# A nanobody against the strand and helix surface of ribosome-binding factor A

A surface that mixes greasy, polar and charged groups poses an awkward chemical problem. A binder must cover the nonpolar parts closely, yet every polar group that it takes away from water needs a new partner. The chosen site on bacterial ribosome-binding factor A was such a surface, made of a patch of β-strands with helices on either side.

The target sequence was: MKYRKERLSNLIAEELSKLIVRELEFDGALVTITDVGISHDADFADVKFSVIPSTKAKEVSKIFDQNAGHLQRLLIRKLSMRSIPYIRFEYDPGLEKAQKVEKILLEEGVTEEPKEE

The starting nanobody sequence was: QVQLVESGGGLVQAGGSLRLSCAASGYTSNIFLAGWFRQAPGKEREGVAAMDILNGNTLYADSVKGRFTISRDKGKNTVYLQMDSLKPEDTATYYCAAIARGNSNRDFTHWGQGTQVTVSS

The two are predicted to dock like this:
């Protein structure tokens, strides 16, 4: 293996952040890679992501699940590596917890604004 | 730790333009998301625009889409909001916010002091 875990985590985070913008469509959502952790045995790369608005989190998770294999293959090609740890996506609720502002933007219907016409 | 300073607010006629700036100083290395928010008198603060600092992807509130543009400088220490085709309904105090990843289970939202934008008929 030519890379240390830390260097590989950073590389995966950087390249995945670019790939998801080019390859996937997140209708009405801002999706951010927040962390990449390599498992102890280096079998898996756990990729954490956030979603604005948080109500779209399940939809985005489904898109990641459906495209994980595609993203894996693109990442291997981009990094010019024989193999990389298997990519697993995990929703990160951390932005919801920073929420005073996110609630107003991300969690519609808690303001004075009408939800329906 | 992080200090955000907005500038560029003022009085402008409907149909006009303003450009807001948000300069960040201090420990900015863990900021991953920046945004602009506004609050009109008697209303709750609402989000206007957000940007992923790493990849530049953006999100806009429906009420400003097509009229406002969030951007950043190449040093990524200043975030801008270009506001075109301004309407009286855009009148508010505008706040810059930055969201930083804390250790493990903590995210921190940092706020600027706000800048007033007033759009007259």
């Amino acid at each position: 293996m030519k890379y240390r875990k830390e260097r590989l985590s950073n590389l995966i985070a950087e390249e995945l952040s670019k790939l998801i913008v080019r390859e996937l469509e997140f209708d009405g959502a801002l999706v951010t890679i927040t962390d990449v952790g390599i498992s102890h045995d280096a079998d898996f790369a756990d990729v954490k992501f956030s979603v604005i608005p948080s109500t779209k989190a399940k939809e985005v998770s489904k898109i990641f699940d459906q495209n994980a294999g595609h993203l894996q293959r693109l990442l291997i090609r981009k990094l010019s590596m024989r193999s990389i740890p298997y990519i697993r996506f995990e929703y990160d609720p951390g932005l919801e917890k920073a929420q005073k502002v996110e609630k107003i933007l991300l969690e519609e219907g808690v303001t004075e604004e009408p939800k329906e016409e | 730790q992080v200090q955000l300073v907005e500038s560029g607010g003022g009085l402008v006629q409907a149909g006009g333009s303003l450009r807001l700036s948000c300069a960040a100083s201090g420990y900015t290395s863990n900021i991953f998301l920046a945004g602009w928010f506004r609050q009109a008198p008697g209303k709750e603060r609402e989000g206007v625009a957000a940007m992923d600092i790493l990849n530049g992807n953006t999100l806009y509130a429906d009420s400003v889409k097509g009229r406002f543009t969030i951007s950043r400088d190449k040093g990524k220490n200043t975030v801008y909001l270009q506001m075109d085709s301004l309407k009286p309904e855009d009148t508010a105090t505008y706040y810059c916010a930055a969201i930083a990843r804390g250790n493990s289970n903590r995210d921190f939202t940092h706020w600027g002091q706000g800048t007033q934008v007033t759009v007259s008929s």

All structures here were predicted, and effects on binding were inferred from those models, not measured. Residues are numbered sequentially along each chain, without an antibody numbering scheme.

In the starting model, the nanobody's CDR1 loop lay against target T32, T34 and L95. CDR2 reached from target S17 and V21, on a helix, across G28 to T32 and on to I52. CDR3 met target T34, D92 and L95. Each mutant was compared with the parent sequence, meaning the best design up to that point. All substitutions were in the nanobody.

## CDR1 and the threonines of the target strand

F32->L raised predicted affinity. The phenylalanine had packed on both target T32 and T34, whereas the leucine touched only T34, and the nanobody shifted on the target. A lost contact does not itself explain a gain, but the smaller, still hydrophobic side chain may have let the loops settle more comfortably. This mutant became the parent sequence.

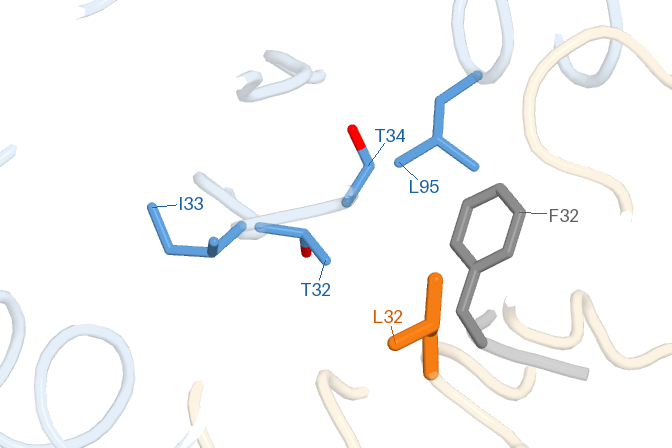
F32->L near target T32, T34 and L95, with the old side chain in gray, the new one in orange and target residues in blue. Throughout, dashed lines are the polar contacts of just the one model drawn; only those that persist from model to model count as bonds in the text.

With L33->I, predicted affinity rose again. In the parent's pose, the leucine rested on target L30; the isoleucine packed on target T32 instead. The nanobody moved once more, and its N55 gained a hydrogen bond to target S17. Isoleucine is the same size as leucine but branches nearer the backbone, so the benefit probably came from shape and its effect on the pose. I33 was kept.

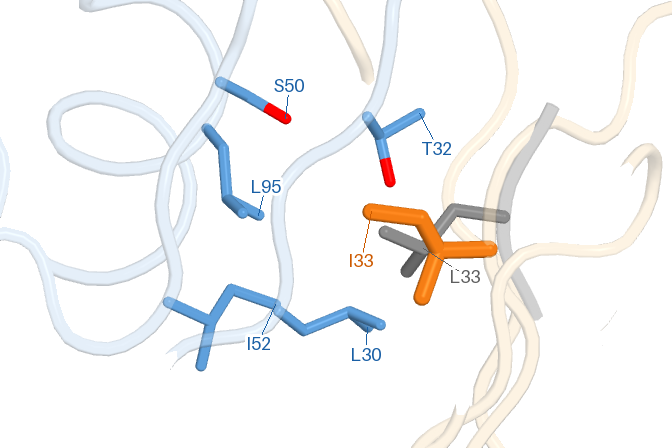
L33->I with target L30, T32 and I52.

L32->S caused a steep fall in predicted affinity. Where leucine had packed on target T34, serine only grazed target T32. The pose changed, and nanobody N55 lost its new bond to S17. Taken with the phenylalanine result, this suggested that position 32 suited a hydrophobic side chain of moderate size. The parent retained leucine.

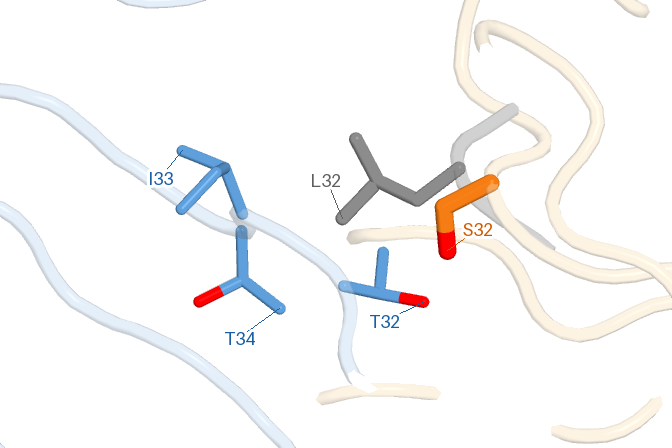
L32->S beside target T32, I33 and T34.

## CDR2 and target T32

Predicted affinity dropped sharply with D52->W, and the mutant was discarded. The aspartate in CDR2 had both packed against target T32 and hydrogen-bonded to it. With tryptophan, no reliable binding pose emerged, so there were no new contacts to inspect. A large indole ring would be a poor substitute for a compact hydrogen-bond acceptor.

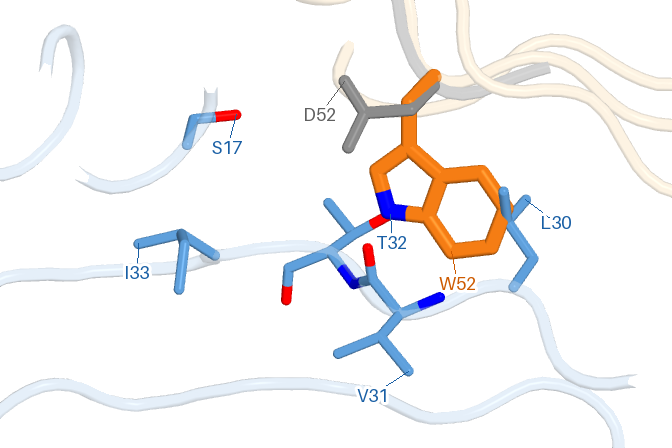
D52->W laid onto the parent's pose, near target S17, L30, V31 and T32.

D52->N + R101->F also lowered predicted affinity greatly. Besides the aspartate's bond to target T32, the parent had used R101 in CDR3 for a hydrogen bond to the backbone of target T34 and a salt bridge with target D35. The mutant could not be placed with confidence and was dropped. Asparagine keeps the shape of aspartate without its charge, and phenylalanine can make neither of the arginine's polar bonds, so either change could have been responsible.

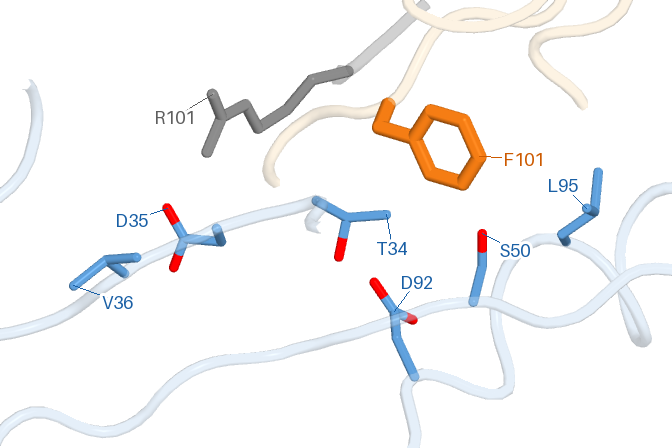
R101->F with target T34, D35 and D92.

For D52->S + L59->H, predicted affinity fell far below the parent's, and again the pose was uncertain. Nanobody L59 had covered a nonpolar patch formed by target G28, A29, L30 and I52. Histidine is more polar than that patch would seem to suit, while serine may have been too short to reproduce the aspartate's bond to T32. The two effects could not be separated, and neither substitution was kept.

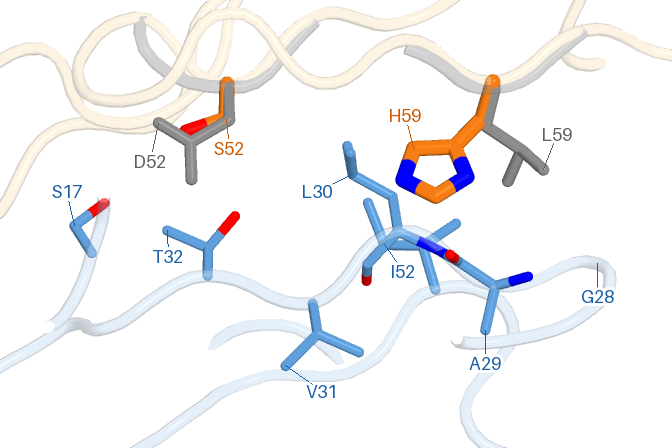
D52->S + L59->H laid onto the parent's pose, with target G28, A29, L30, T32 and I52.

D52->E + S104->Q likewise brought a large fall in predicted affinity and left the parent unchanged. No dependable pose was found. S104 in CDR3 had made no steady contact with the target, which cast suspicion on the lengthened acid facing target T32, although this pair alone could not settle the matter.

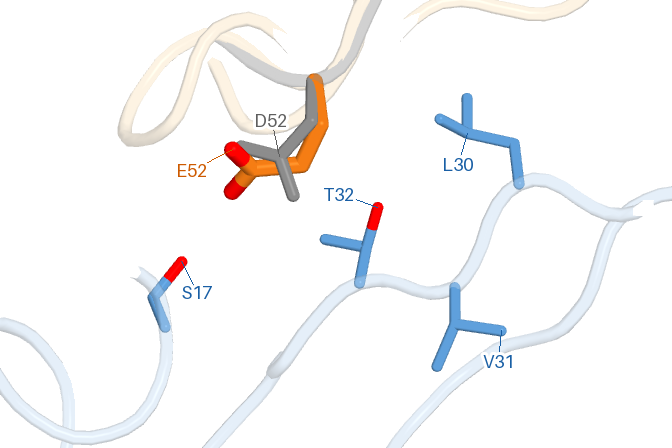
D52->E laid onto the parent's pose, beside target S17, L30 and T32.

D52->P cut predicted affinity severely, with no convincing pose, and was set aside. Proline has no side-chain group that could bond to target T32, and its ring restricts the backbone. It may therefore have disturbed the shape of CDR2 as well as removing a contact.

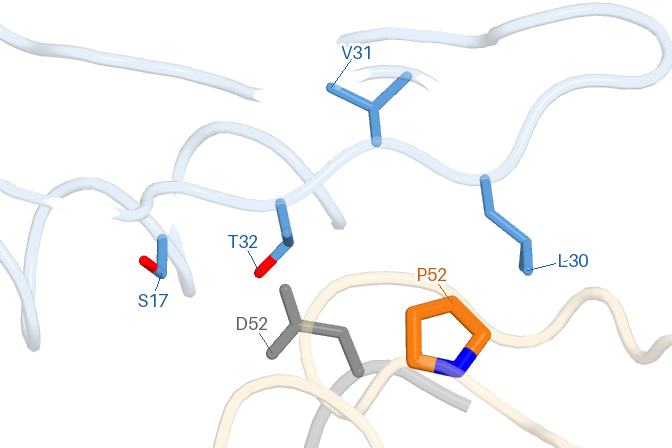
D52->P near target L30, V31 and T32.

## CDR3 and the region around target D92

N57->G + D107->Y produced a large rise in predicted affinity. Nanobody D107 had started out bonded to the backbone of target L95, but in the current parent it sat near target D92, placing two negative charges together. The tyrosine hydrogen-bonded to D92 and packed on target T34, D92, G94 and L95. In CDR2, the glycine only brushed target V21 and L30, on which the asparagine had packed. As the pose shifted, nanobody N55 gained packing on target S17 and L32 lost its contact with T34.

Replacing a repulsion with a hydrogen bond and a broad ring surface was a plausible source of the gain, but the glycine's share was unknown. Both substitutions entered the parent sequence.

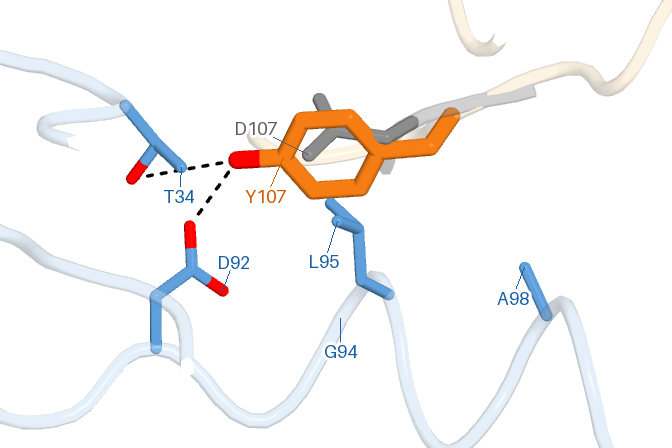
D107->Y with target T34, D92, G94 and L95.

Predicted affinity rose further with N105->G + T109->I, both in CDR3. The asparagine had only skimmed target K48, D92 and G94, and the glycine made no steady contact. Position 109 stayed at the fringe, its light contact moving from target Q99 and E102 to A98 and Q99.

The clearer changes lay elsewhere in the shifted pose. Nanobody L32 regained target T34, while Y107 left it. R101 gained packing on target D35, but lost its bond to the T34 backbone and approached the positive charge of target K48. These mixed changes offered no simple explanation, and the effect may have been indirect, through the shape of the loop. The pair was carried forward.

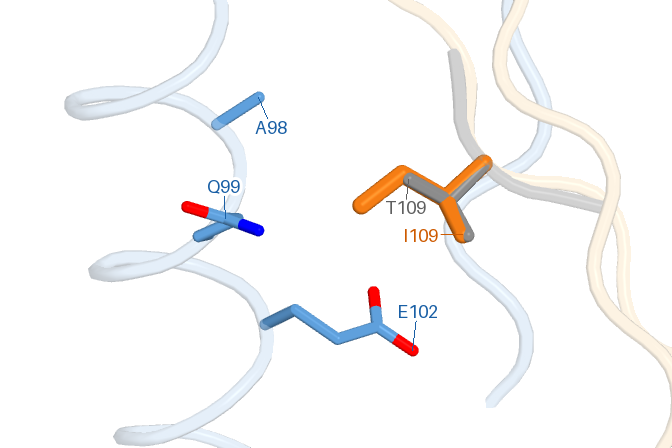
T109->I beside target A98, Q99 and E102.

## CDR2 and CDR3 across the site

D52->K + Y107->L sent predicted affinity steeply down and was rejected. The lysine put a long positive side chain where a short acid had bonded to target T32. The leucine could not supply the tyrosine's hydrogen bond to target D92. Without a trustworthy pose, the loss could not be divided between them.

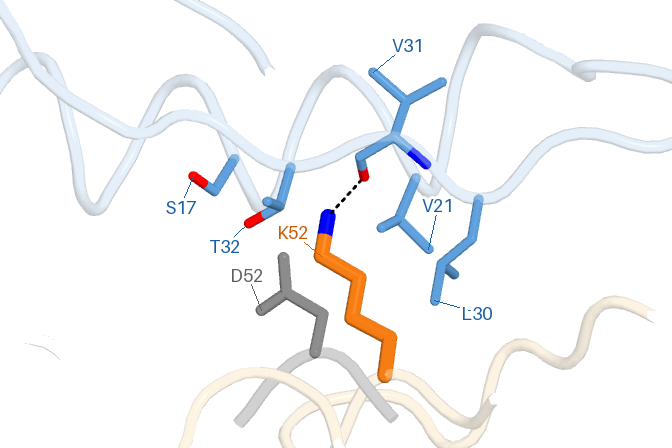
D52->K with target S17, V21, L30 and T32.

L54->G + F108->V left predicted affinity essentially unchanged. The CDR2 leucine had packed on target E14 and S17, and glycine gave up both contacts. Neither residue at position 108 steadily touched the target, though nanobody I109 gained packing on target E102. Either the leucine contributed little or its loss was offset. The parent sequence stood.

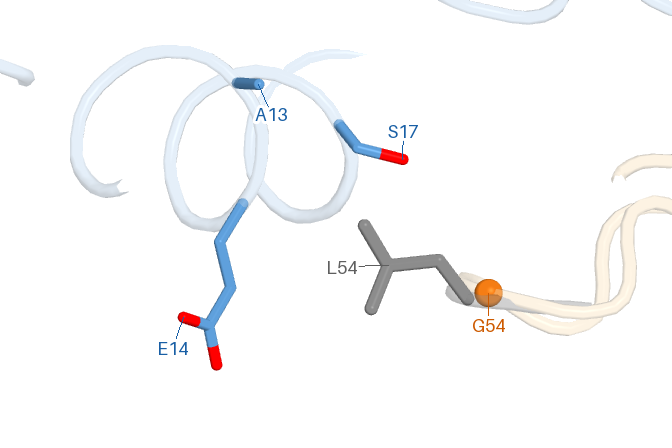
L54->G beside target A13, E14 and S17.

Made on its own, D52->E reduced predicted affinity greatly. This time a pose was obtained: the glutamate packed on target L30 and T32 but made no hydrogen bond to T32. CDR1 contacts also slid, with nanobody L32 moving from target T34 to T32, and nanobody I33 from target T32 to L30. R101 recovered its bond to the T34 backbone. Since the charge was unchanged, the extra methylene had probably carried the carboxylate out of position. Aspartate was retained.

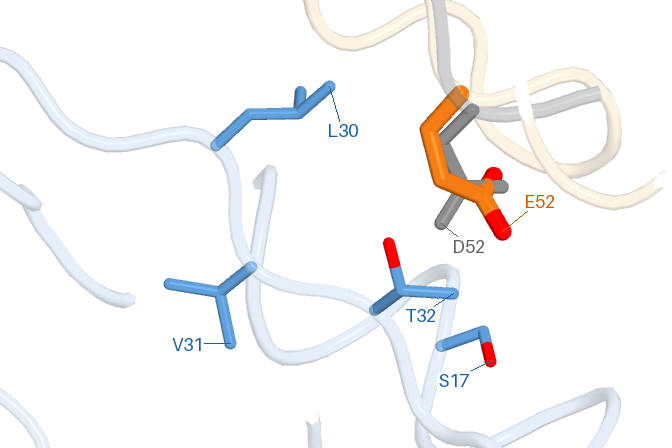
D52->E with target S17, L30, V31 and T32.

A large fall in predicted affinity also followed A50->M + D52->T. The CDR2 alanine had scarcely touched target L30, and the methionine reached target I52. Threonine packed on target L30 and T32 without forming the aspartate's hydrogen bond. Nanobody I33 gained contact with target L30 and I109 with target E102, but N55 lost a bond to target S17. The added packing apparently did not make up for the missing polar bonds, although the methionine itself may have done harm. Neither change was adopted.

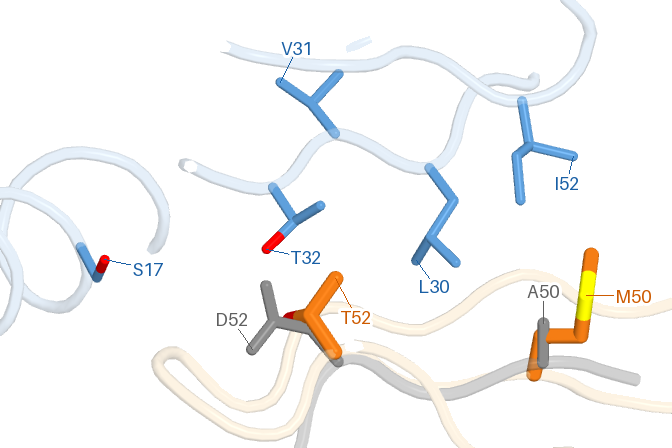
A50->M + D52->T near target L30, T32 and I52.

Predicted affinity held about level with S104->T + R106->I. Neither CDR3 position had a steady target contact before or after, which would explain why even the loss of a charge made little difference. The parent was not replaced.

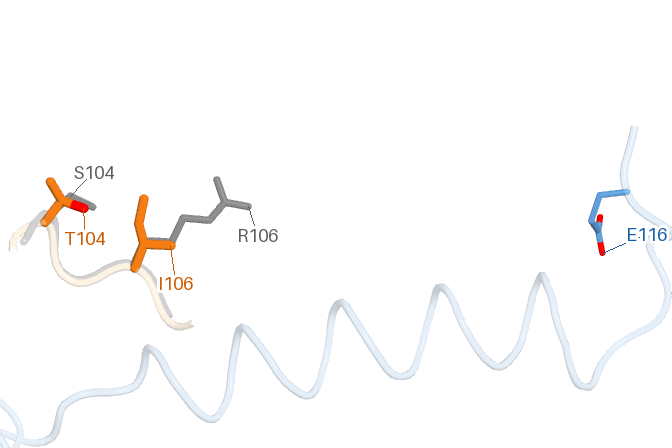
S104->T + R106->I, shown with target E116.

D52->G lowered predicted affinity drastically, gave no reliable pose and was discarded. Glycine has no side chain to collide with the target, so crowding could not account for every loss at this position. The common feature of the replacements appeared to be the absence of a short carboxylate placed to bond with target T32.

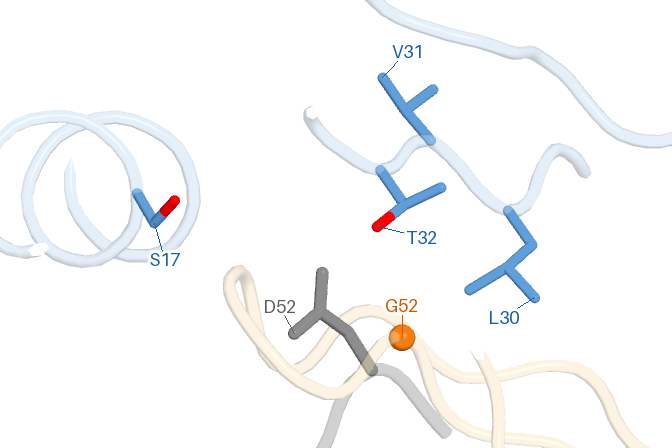
D52->G beside target L30, V31 and T32.

With Y107->K, predicted affinity fell. The lysine formed a salt bridge with target D92 and packed on target T34, but gave up the tyrosine's packing on D92, G94 and L95. Meanwhile, nanobody R101 lost its own salt bridge with D92 and its packing on T34, while moving clear of target K48. The new ion pair thus seemed only to displace an existing one, at the cost of the ring's contacts. Tyrosine stayed.

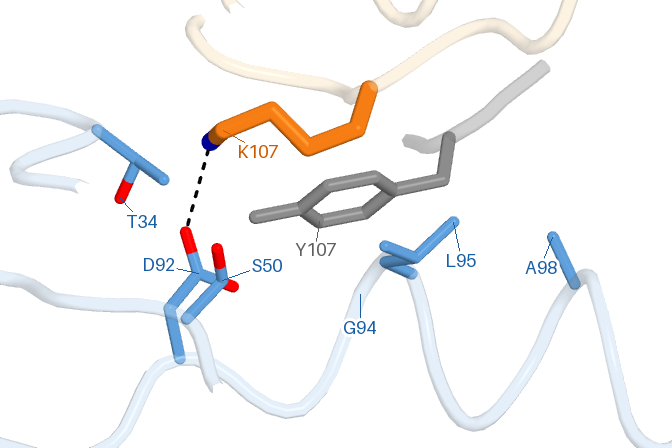
Y107->K with target T34, D92, G94 and L95.

## The assembled interface

The best design carried F32->L + L33->I + N57->G + N105->G + D107->Y + T109->I. Its predicted affinity was far above that of the starting nanobody, and its interface was modelled with confidence.

Its sequence was: QVQLVESGGGLVQAGGSLRLSCAASGYTSNILIAGWFRQAPGKEREGVAAMDILNGGTLYADSVKGRFTISRDKGKNTVYLQMDSLKPEDTATYYCAAIARGNSGRYFIHWGQGTQVTVSS

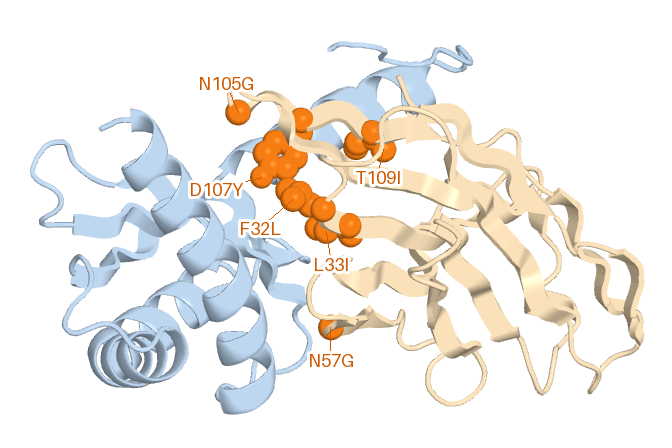
The final complex, with the target in pale blue, the nanobody in pale orange and side chains that differ from the start as orange spheres.

## What the target asks of a binder

The predictions favored, most clearly, an aspartate at nanobody position 52, hydrogen-bonded to target T32. Every mutant that replaced it lost heavily, including the single changes to tryptophan, proline, glutamate and glycine. Beside it, they favored medium-sized aliphatic side chains: leucine at 32 against target T34 and isoleucine at 33 against target T32. At 107 they favored tyrosine, which could bond to target D92 while covering G94 and L95.

Other modelled contacts were less directly tested. Nanobody N55 bonded to target S17, L59 covered the patch around target L30 and I52, I99 packed on target L95, and R101 bridged target D35 and D92. The glycines at 57 and 105 and the isoleucine at 109 arrived in pairs of substitutions, so their individual value remained unknown. Positions 54, 104, 106 and 108 tolerated the paired changes tried. Two like-charge pairs persisted, nanobody R101 near target K48 and framework E44 near target E107.

The predictions argued against changing the aspartate at 52, even to another acid, against a small polar residue at 32, and against trading the ring at 107 for a positive charge. An acid facing target D92 also appeared best avoided.